Student: The target is a putative acyl-CoA binding protein from Plasmodium ovale: MNMTDLFDKCVQFINHLPKTEMMSVENKLLLYKYFKQGTIGKCNIVAPSMFRFEERKKYEAWKSIENLSKEEAKKKYVETVSSIYPNWNKEK

The starting design is an antibody Fv: VH: QVQLQESGPGLVKPSQTLSLTCTVSGDTDGIYLWNWIRQPPGKGLEYIGYISKTGRTYYNPSLKSRVTISRDTSKNQFSLKLSSVTAADTAVYYCASNGGTYWGQGTLVTVSS VL: DVVMTQTPLSLPVTLGQPASISCKSSQSLLGSNGYNYLNWFQQRPGQSPKRLISLASNRDSGVPDRFSGSGSGTDFTLKISRVEAEDVGVYYCWQSYDDPLTFGQGTKLEIK

Folding the sequences together gives this model.
């Protein structure tokens, strides 16, 4: 399975988590930045005002990894999910 | 609770630099932006700019780069400098935290010969 | 710059009666997170501004529940359910969506 297929499978696992699943703000931010960098690449949005605190944190997180290739970002996404959910890729 | 207090000269001559300090006291853990805002007598509020916890600044373009905002973290103070003042800069100057969670009492600065 | 337009600019109200102030922005203030970056401030005579409402509808601590904010996108309203004598002053909306931050012209609330 290539990295893109593994990444896609990993994203589907996250998307199908129960609504009751509680993920930390820090982990949500990590997954956000690696997902955006892996799918879009370099941050392409205008920097939000500092007064939009939550949106600004997302922007800065994505901007901070703009030098990662899409492939590297997909790998980091999978590694992050594997750290949080060690059994995510195992058959039931 | 947080308290902010502006200080500085109340009278400044045209072409000089207006210089104000805001002293911040109390529980500052939740403050990440420090703002300057002004109000000409009998008029509305005008945003001047901010400095962030990491030292990033933003200045309202309408003030044509005449503004410098700086911070002295060792004294819990931040400062406004506005250069080349005219009578149009006569106003009550306020410092404020974050999105206006706390405000100073304001200090009137008059620009007059 | 985002232009903020308040109506009315002058609002005489009978004690105990409701009051309503409109604020319209030249651009949407709705963030990607679903919050509207619109704030309401009260400035009593001779005092500094005090924030009443953040994020269009979130009442600040210590603000009486007779004050409420509503609206989304470009259209916002501040309501006072029963005006009291201490409510006299100028009310400002303030957008915190885009730099520079901009204020409405103010609405002077008076007891008639």
């Amino acid at each position: 399975m290539n990295m893109t297929d593994l990444f896609d499978k990993c994203v589907q696992f996250i998307n199908h988590l129960p609504k009751t699943e509680m993920m930390s703000v820090e982990n949500k931010l990590l997954l956000y930045k690696y997902f955006k960098q892996g799918t879009i690449g370099k941050c392409n949005i205008v920097a939000p005002s500092m007064f939009r605190f939550e949106e600004r944190k997302k922007y800065e997180a994505w901007k901070s990894i703009e030098n990662l290739s899409k492939e590297e970002a997909k790998k980091k996404y999978v590694e992050t999910v594997s750290s949080i959910y060690p059994n995510w890729n195992k058959e039931k | 609770q947080v308290q902010l207090q502006e200080s500085g000269p109340g009278l400044v001559k045209p072409s000089q630099t207006l210089s104000l300090t805001c002293t911040v006291s109390g529980d500052t853990d939740g403050i990440y932006l420090w703002n300057w805002i002004r109000q000409p007598p009998g008029k509305g509020l005008e945003y001047i700019g901010y400095i962030s916890k990491t030292g990033r600044t933003y200045y309202n373009p309408s003030l044509k780069s005449r503004v410098t905002i700086s911070r002295d973290t060792s004294k819990n103070q931040f400062s406004l400098k506005l250069s080349s003042v005219t009578a149009a800069d006569t106003a009550v100057y306020y410092c404020a935290s974050n999105g206006g969670t706390y405000w100073g009492q304001g200090t009137l600065v008059t620009v007059s010969s | 710059d985002v232009v903020m337009t308040q109506t009315p600019l002058s609002l005489p109200v009978t004690l105990g009666q409701p009051a309503s102030i409109s604020c319209k922005s030249s651009q949407s203030l709705l963030g990607s997170n679903g919050y509207n970056y619109l704030n309401w401030f009260q400035q009593r005579p001779g005092q500094s501004p005090k924030r009443l409402i953040s994020l269009a509808s979130n009442r600040d601590s210590g603000v009486p529940d007779r004050f409420s904010g509503s609206g989304s996108g470009t259209d916002f309203t501040l309501k006072i359910s029963r005006v009291e004598a201490e409510d006299v002053g100028v009310y400002y909306c303030w957008q915190s969506y885009d730099d520079p931050l901009t204020f409405g012209q103010g609405t002077k609330l008076e007891i008639k």

How does it sit?

Tutor: All structures and outcomes here are computed predictions, and real binding may differ. Numbering is sequential along each chain; H: and L: mark the heavy and light chains, and unprefixed residues are the target's.

The antibody covers a loop, Ser49 to Arg52, and the adjoining helix. H:Leu33, H:Asn35, H:Tyr47, H:Tyr50, L:Ser96 and L:Leu101 surround Phe51, while the light chain hydrogen-bonds to Ser49, Arg52, Glu54 and Glu55.

Student: The first trial puts glycine in place of H:Tyr50, which rests against Met50 and Phe51, and glutamine in place of L:Tyr35, which grazes Glu54. Does it outperform the start?

Tutor: No, it is predicted to underperform badly, with no reliable pose. Losing the aromatic wall beside Phe51 may be responsible, though either mutation could contribute.

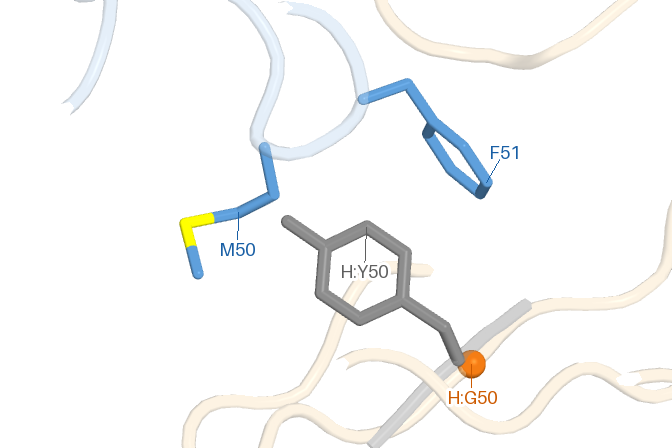
Glycine in place of H:Tyr50, overlaid on the earlier pose, with the old residue gray, the new orange, and target Met50 and Phe51 blue. Dashes in these pictures mark polar contacts in a single prediction; a bond that most other predictions lack is treated as absent in the text.

Student: Does binding survive glycine in place of L:Ser32 and asparagine in place of L:Asp99? The originals hydrogen-bond to Glu55 and Ser49, respectively.

Tutor: Predicted binding is severely impaired, and the placement becomes uncertain. Removing a hydroxyl and a charge may weaken those polar anchors.

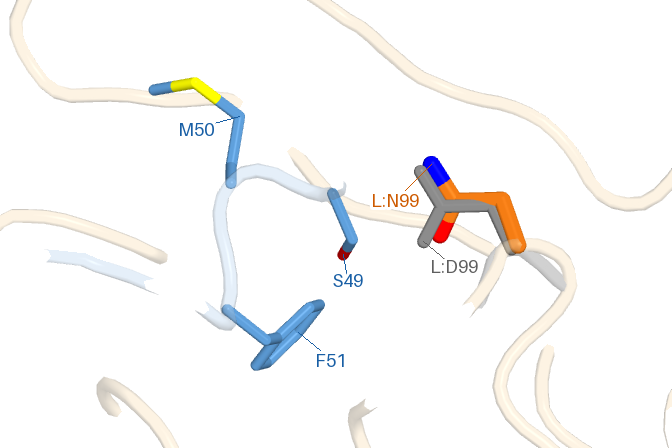
Asparagine in place of L:Asp99, overlaid on the earlier pose near Ser49, Met50 and Phe51.

Student: What follows from methionine in place of H:Tyr50, which contacts Met50 and Phe51, with tyrosine in place of H:Gly99, which hardly reaches Phe51?

Tutor: Reduced predicted binding, without a dependable pose. Flexible methionine may replace a flat ring poorly, or the new tyrosine may crowd the pocket.

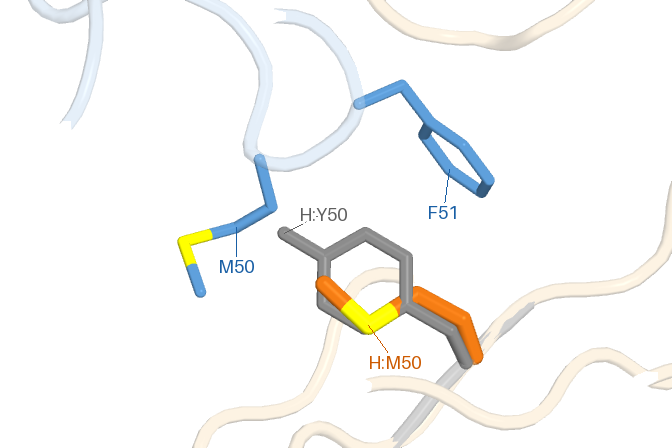
Methionine in place of H:Tyr50, overlaid on the earlier pose beside Met50 and Phe51.

Student: H:Asn98 only brushes Phe51. Does glutamate in place of H:Asn98 make a poorer binder?

Tutor: Yes, a far poorer one in the prediction, with no settled placement. That faint contact doesn't explain it; perhaps a charge is costly so near the hydrophobic pocket.

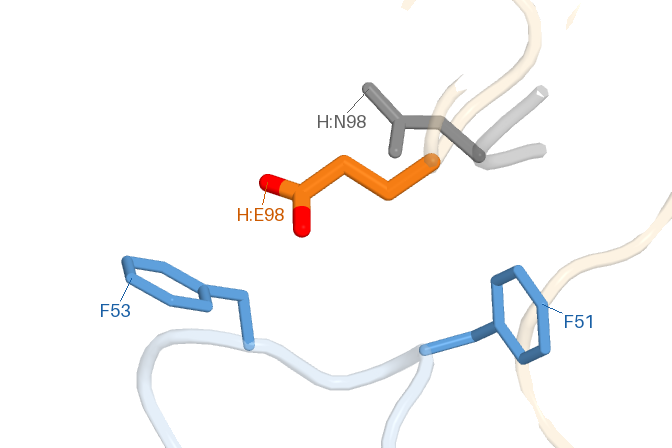
Glutamate in place of H:Asn98, with Phe51 and Phe53.

Student: L:Tyr37 lies against Arg52 and Glu55, hydrogen-bonding to the latter. Does asparagine in its place beat the start?

Tutor: No, it is expected to fall far short, and its pose is unclear. Asparagine is probably too short to supply either the ring's packing or the hydroxyl's bond.

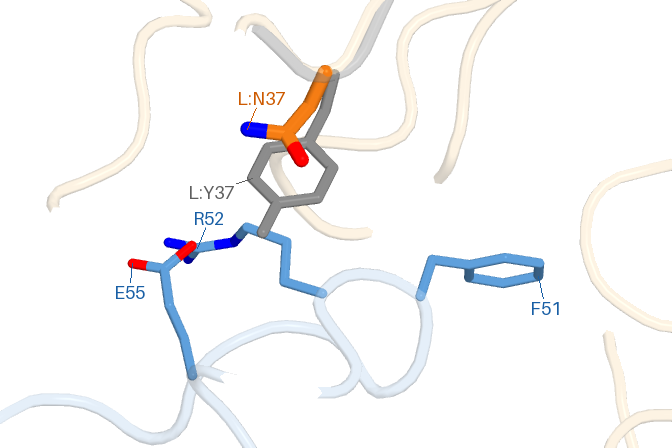
Asparagine in place of L:Tyr37, overlaid on the earlier pose near Phe51, Arg52 and Glu55.

Student: H:Arg56 sits near the target's own Arg56, and H:Gly99 skims Phe51. Do leucine in place of H:Arg56 and proline in place of H:Gly99 leave binding intact?

Tutor: Yes, and predicted binding improves, so both carry forward. Leucine meets Met50 and proline meets Phe51. Relief of charge repulsion and added nonpolar packing could both help.

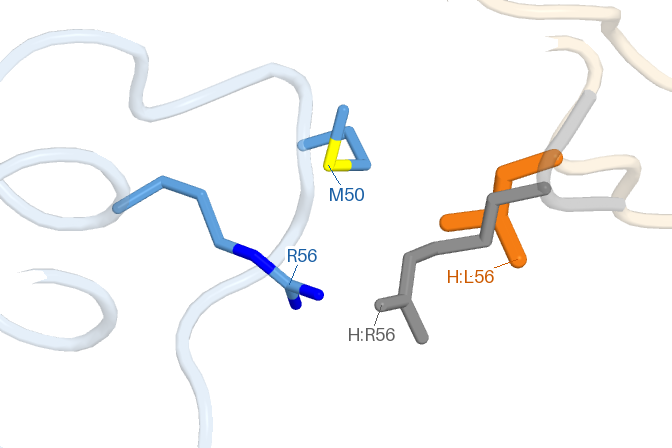
Leucine in place of H:Arg56, with target Met50 and Arg56.

Student: On that background, what does arginine in place of H:Tyr50, the ring against Met50 and Phe51, do?

Tutor: It greatly reduces predicted binding and leaves no trustworthy pose. These greasy neighbours seem to prefer an aromatic ring to a charge, consistent with the earlier losses when this tyrosine is replaced.

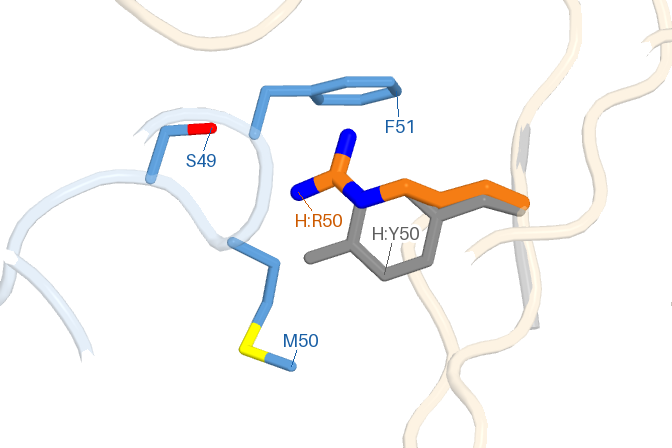
Arginine in place of H:Tyr50, overlaid on the earlier pose near Ser49, Met50 and Phe51.

Student: Take phenylalanine in place of H:Leu33, which touches Met50 and Phe51, and glutamine in place of L:Tyr97, which lies along Arg52 and makes a backbone hydrogen bond there. Is that a poorer binder?

Tutor: Yes, much poorer as modelled, and its position is unresolved. Phenylalanine may be too bulky, while glutamine offers Arg52 no ring to lean on.

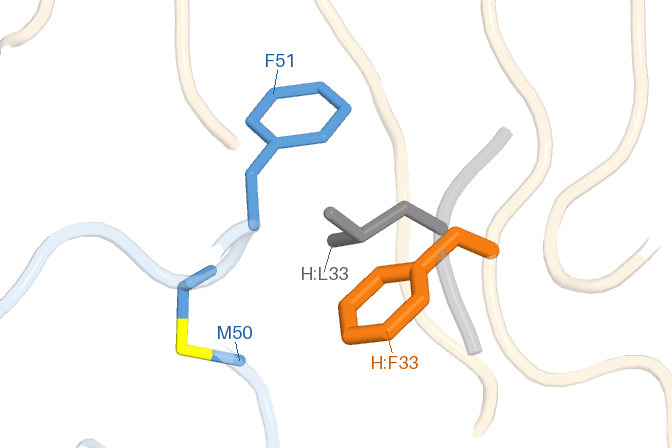
Phenylalanine in place of H:Leu33, overlaid on the earlier pose beside Met50 and Phe51.

Student: Does threonine in place of L:Ser96, another Phe51 contact, outperform the best design so far?

Tutor: No, it is predicted to underperform. Threonine still touches Phe51, so the contacts don't explain the loss; its extra methyl may fit awkwardly.

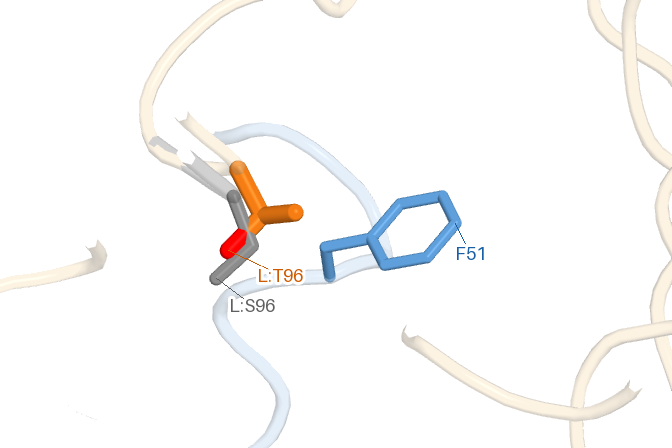
Threonine in place of L:Ser96, beside Phe51.

Student: Is binding preserved with tyrosine in place of H:Leu33, against Met50 and Phe51, and arginine in place of L:Ser96, against Phe51?

Tutor: No, computed binding is impaired. Tyrosine contacts Met50 and Phe53; arginine touches Phe53, bonds to Phe51's backbone and forms a salt bridge with Glu54. Other light-chain packing appears, but H:Asn35 and H:Pro99 lose Phe51, and L:Asn33 loses its bond to Glu54. The gains apparently cannot repay a disturbed pocket.

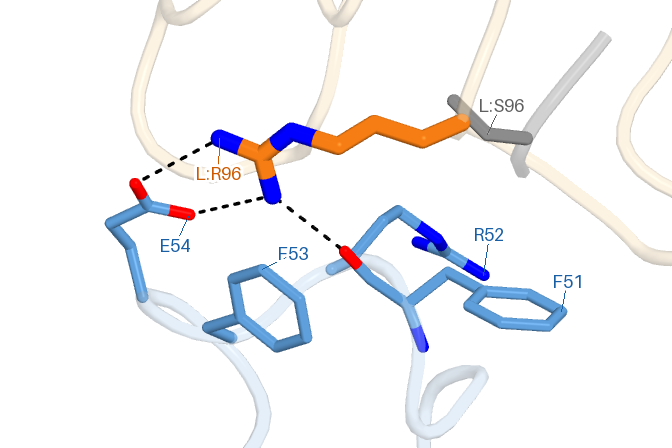
Arginine in place of L:Ser96, with Phe51, Arg52, Phe53 and Glu54.

Student: What is the consequence of alanine in place of L:Leu101, which also borders Phe51?

Tutor: Enhanced predicted binding, so the mutation is kept. Alanine still contacts Phe51, L:Trp94 now joins it, and H:Tyr50 gains a hydrogen bond to Met50's backbone. A smaller side chain probably lets the loop settle more snugly.

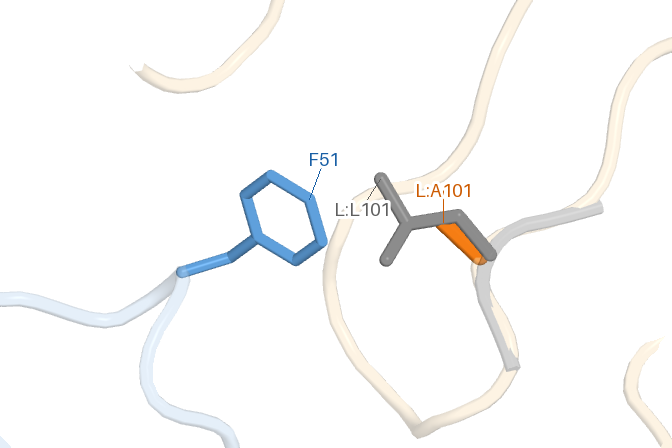
Alanine in place of L:Leu101, beside Phe51.

Student: H:Tyr32 now touches Phe51 and Phe53 and bonds to Phe51's backbone, while H:Pro99 contacts Phe51. Is binding poorer with leucine in place of H:Tyr32 and methionine in place of H:Pro99?

Tutor: Yes, it is predicted to be poorer. Methionine retains the Phe51 contact, but leucine keeps only Phe53. Losing tyrosine's reach and hydrogen bond is a plausible cause, though not isolated.

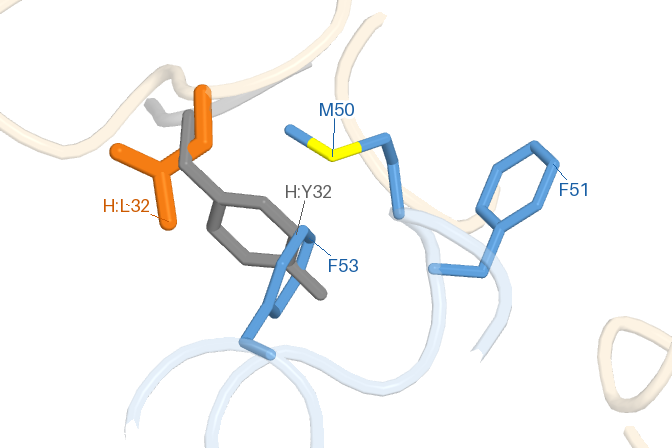
Leucine in place of H:Tyr32, with Met50, Phe51 and Phe53.

Student: Consider lysine in place of L:Tyr35, which grazes Glu54, with threonine in place of L:Ser96, against Phe51. Does this surpass the best design so far?

Tutor: Yes, it is predicted to, and both mutations stay. Lysine forms a salt bridge with Glu54, and threonine maintains the Phe51 contact. The bridge is the likelier benefit, given threonine's earlier loss, but L:Ala101 may now leave threonine more room.

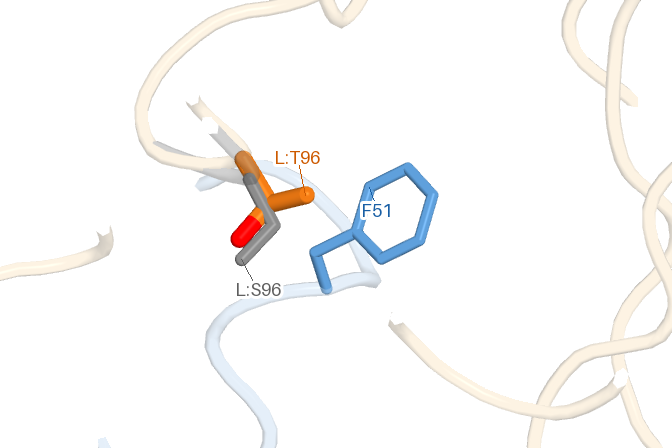
Threonine in place of L:Ser96, next to Phe51.

Student: Does binding hold with histidine in place of H:Asn35, against Phe51, and lysine in place of L:Tyr97, the partner of Arg52?

Tutor: No, modelled binding weakens. The packing and backbone hydrogen bond persist, but lysine brings a positive charge close to Arg52. Repulsion is a likely cost, and histidine's bulk may add to it.

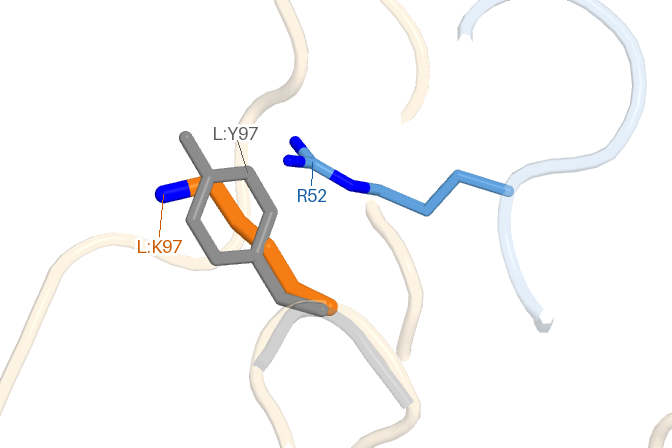
Lysine in place of L:Tyr97, beside Arg52.

Student: What comes of aspartate in place of H:Gly30, which has no consistent target contact, and alanine in place of H:Pro99, against Phe51?

Tutor: Essentially unaltered predicted binding, so neither is adopted. Aspartate finds no steady partner, and alanine only brushes Phe51. This suggests proline's packing is not essential.

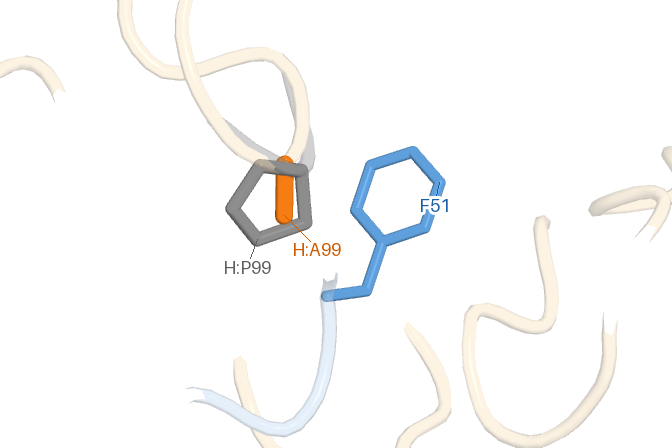
Alanine in place of H:Pro99, near Phe51.

Student: Does arginine in place of L:Lys35, which pairs with Glu54, give a poorer binder?

Tutor: No, an equivalent one by prediction, and lysine stays. Arginine makes the same salt bridge, so either positive side chain seems to serve.

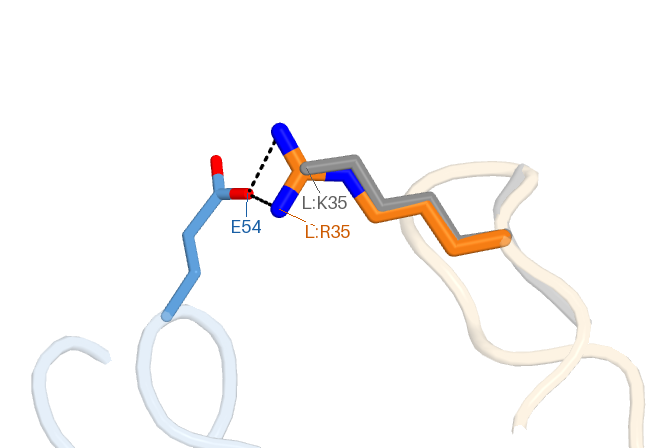
Arginine in place of L:Lys35, beside Glu54.

Student: Which design is best overall?

Tutor: The one carrying H:Leu56, H:Pro99, L:Lys35, L:Thr96 and L:Ala101. It is predicted to bind far better than the start, with moderate confidence in its interface.

Its sequence is: VH: QVQLQESGPGLVKPSQTLSLTCTVSGDTDGIYLWNWIRQPPGKGLEYIGYISKTGLTYYNPSLKSRVTISRDTSKNQFSLKLSSVTAADTAVYYCASNPGTYWGQGTLVTVSS VL: DVVMTQTPLSLPVTLGQPASISCKSSQSLLGSNGKNYLNWFQQRPGQSPKRLISLASNRDSGVPDRFSGSGSGTDFTLKISRVEAEDVGVYYCWQTYDDPATFGQGTKLEIK

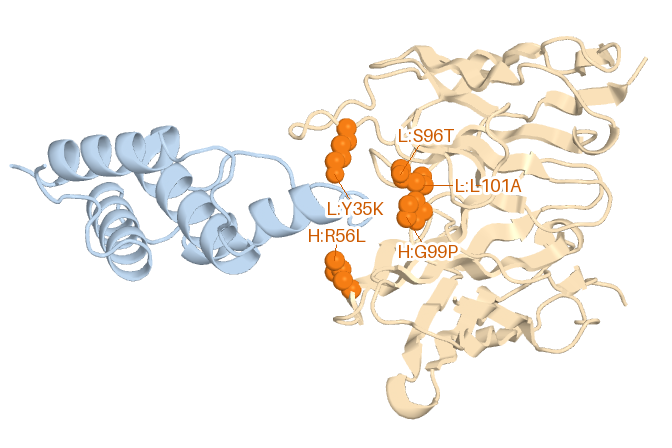
The whole final complex, with the target pale blue, the binder pale orange and the mutated side chains as orange spheres.

Student: What does this target want from a binder?

Tutor: The predictions favor a close-fitting, uncharged pocket for Met50 and Phe51: tyrosines at H:32 and H:50 for packing and backbone hydrogen bonds, leucine at H:33, and a small residue at L:101. H:Asn35, H:Tyr47 and L:Trp94 add to the lining, and a nonpolar H:56 appears to suit Met50.

Around that pocket, they favor tyrosines at L:37 and L:97 against Arg52, the hydrogen bonds of L:Ser32, L:Asn33 and L:Asp99, and probably a positive charge at L:35 facing Glu54.

They disfavor arginine at H:50, glutamate at H:98 and shortening L:Tyr37. With less certainty, because the mutations come in pairs, they also argue against bulkier pocket residues and positive charges beside the target's Arg52 or Arg56.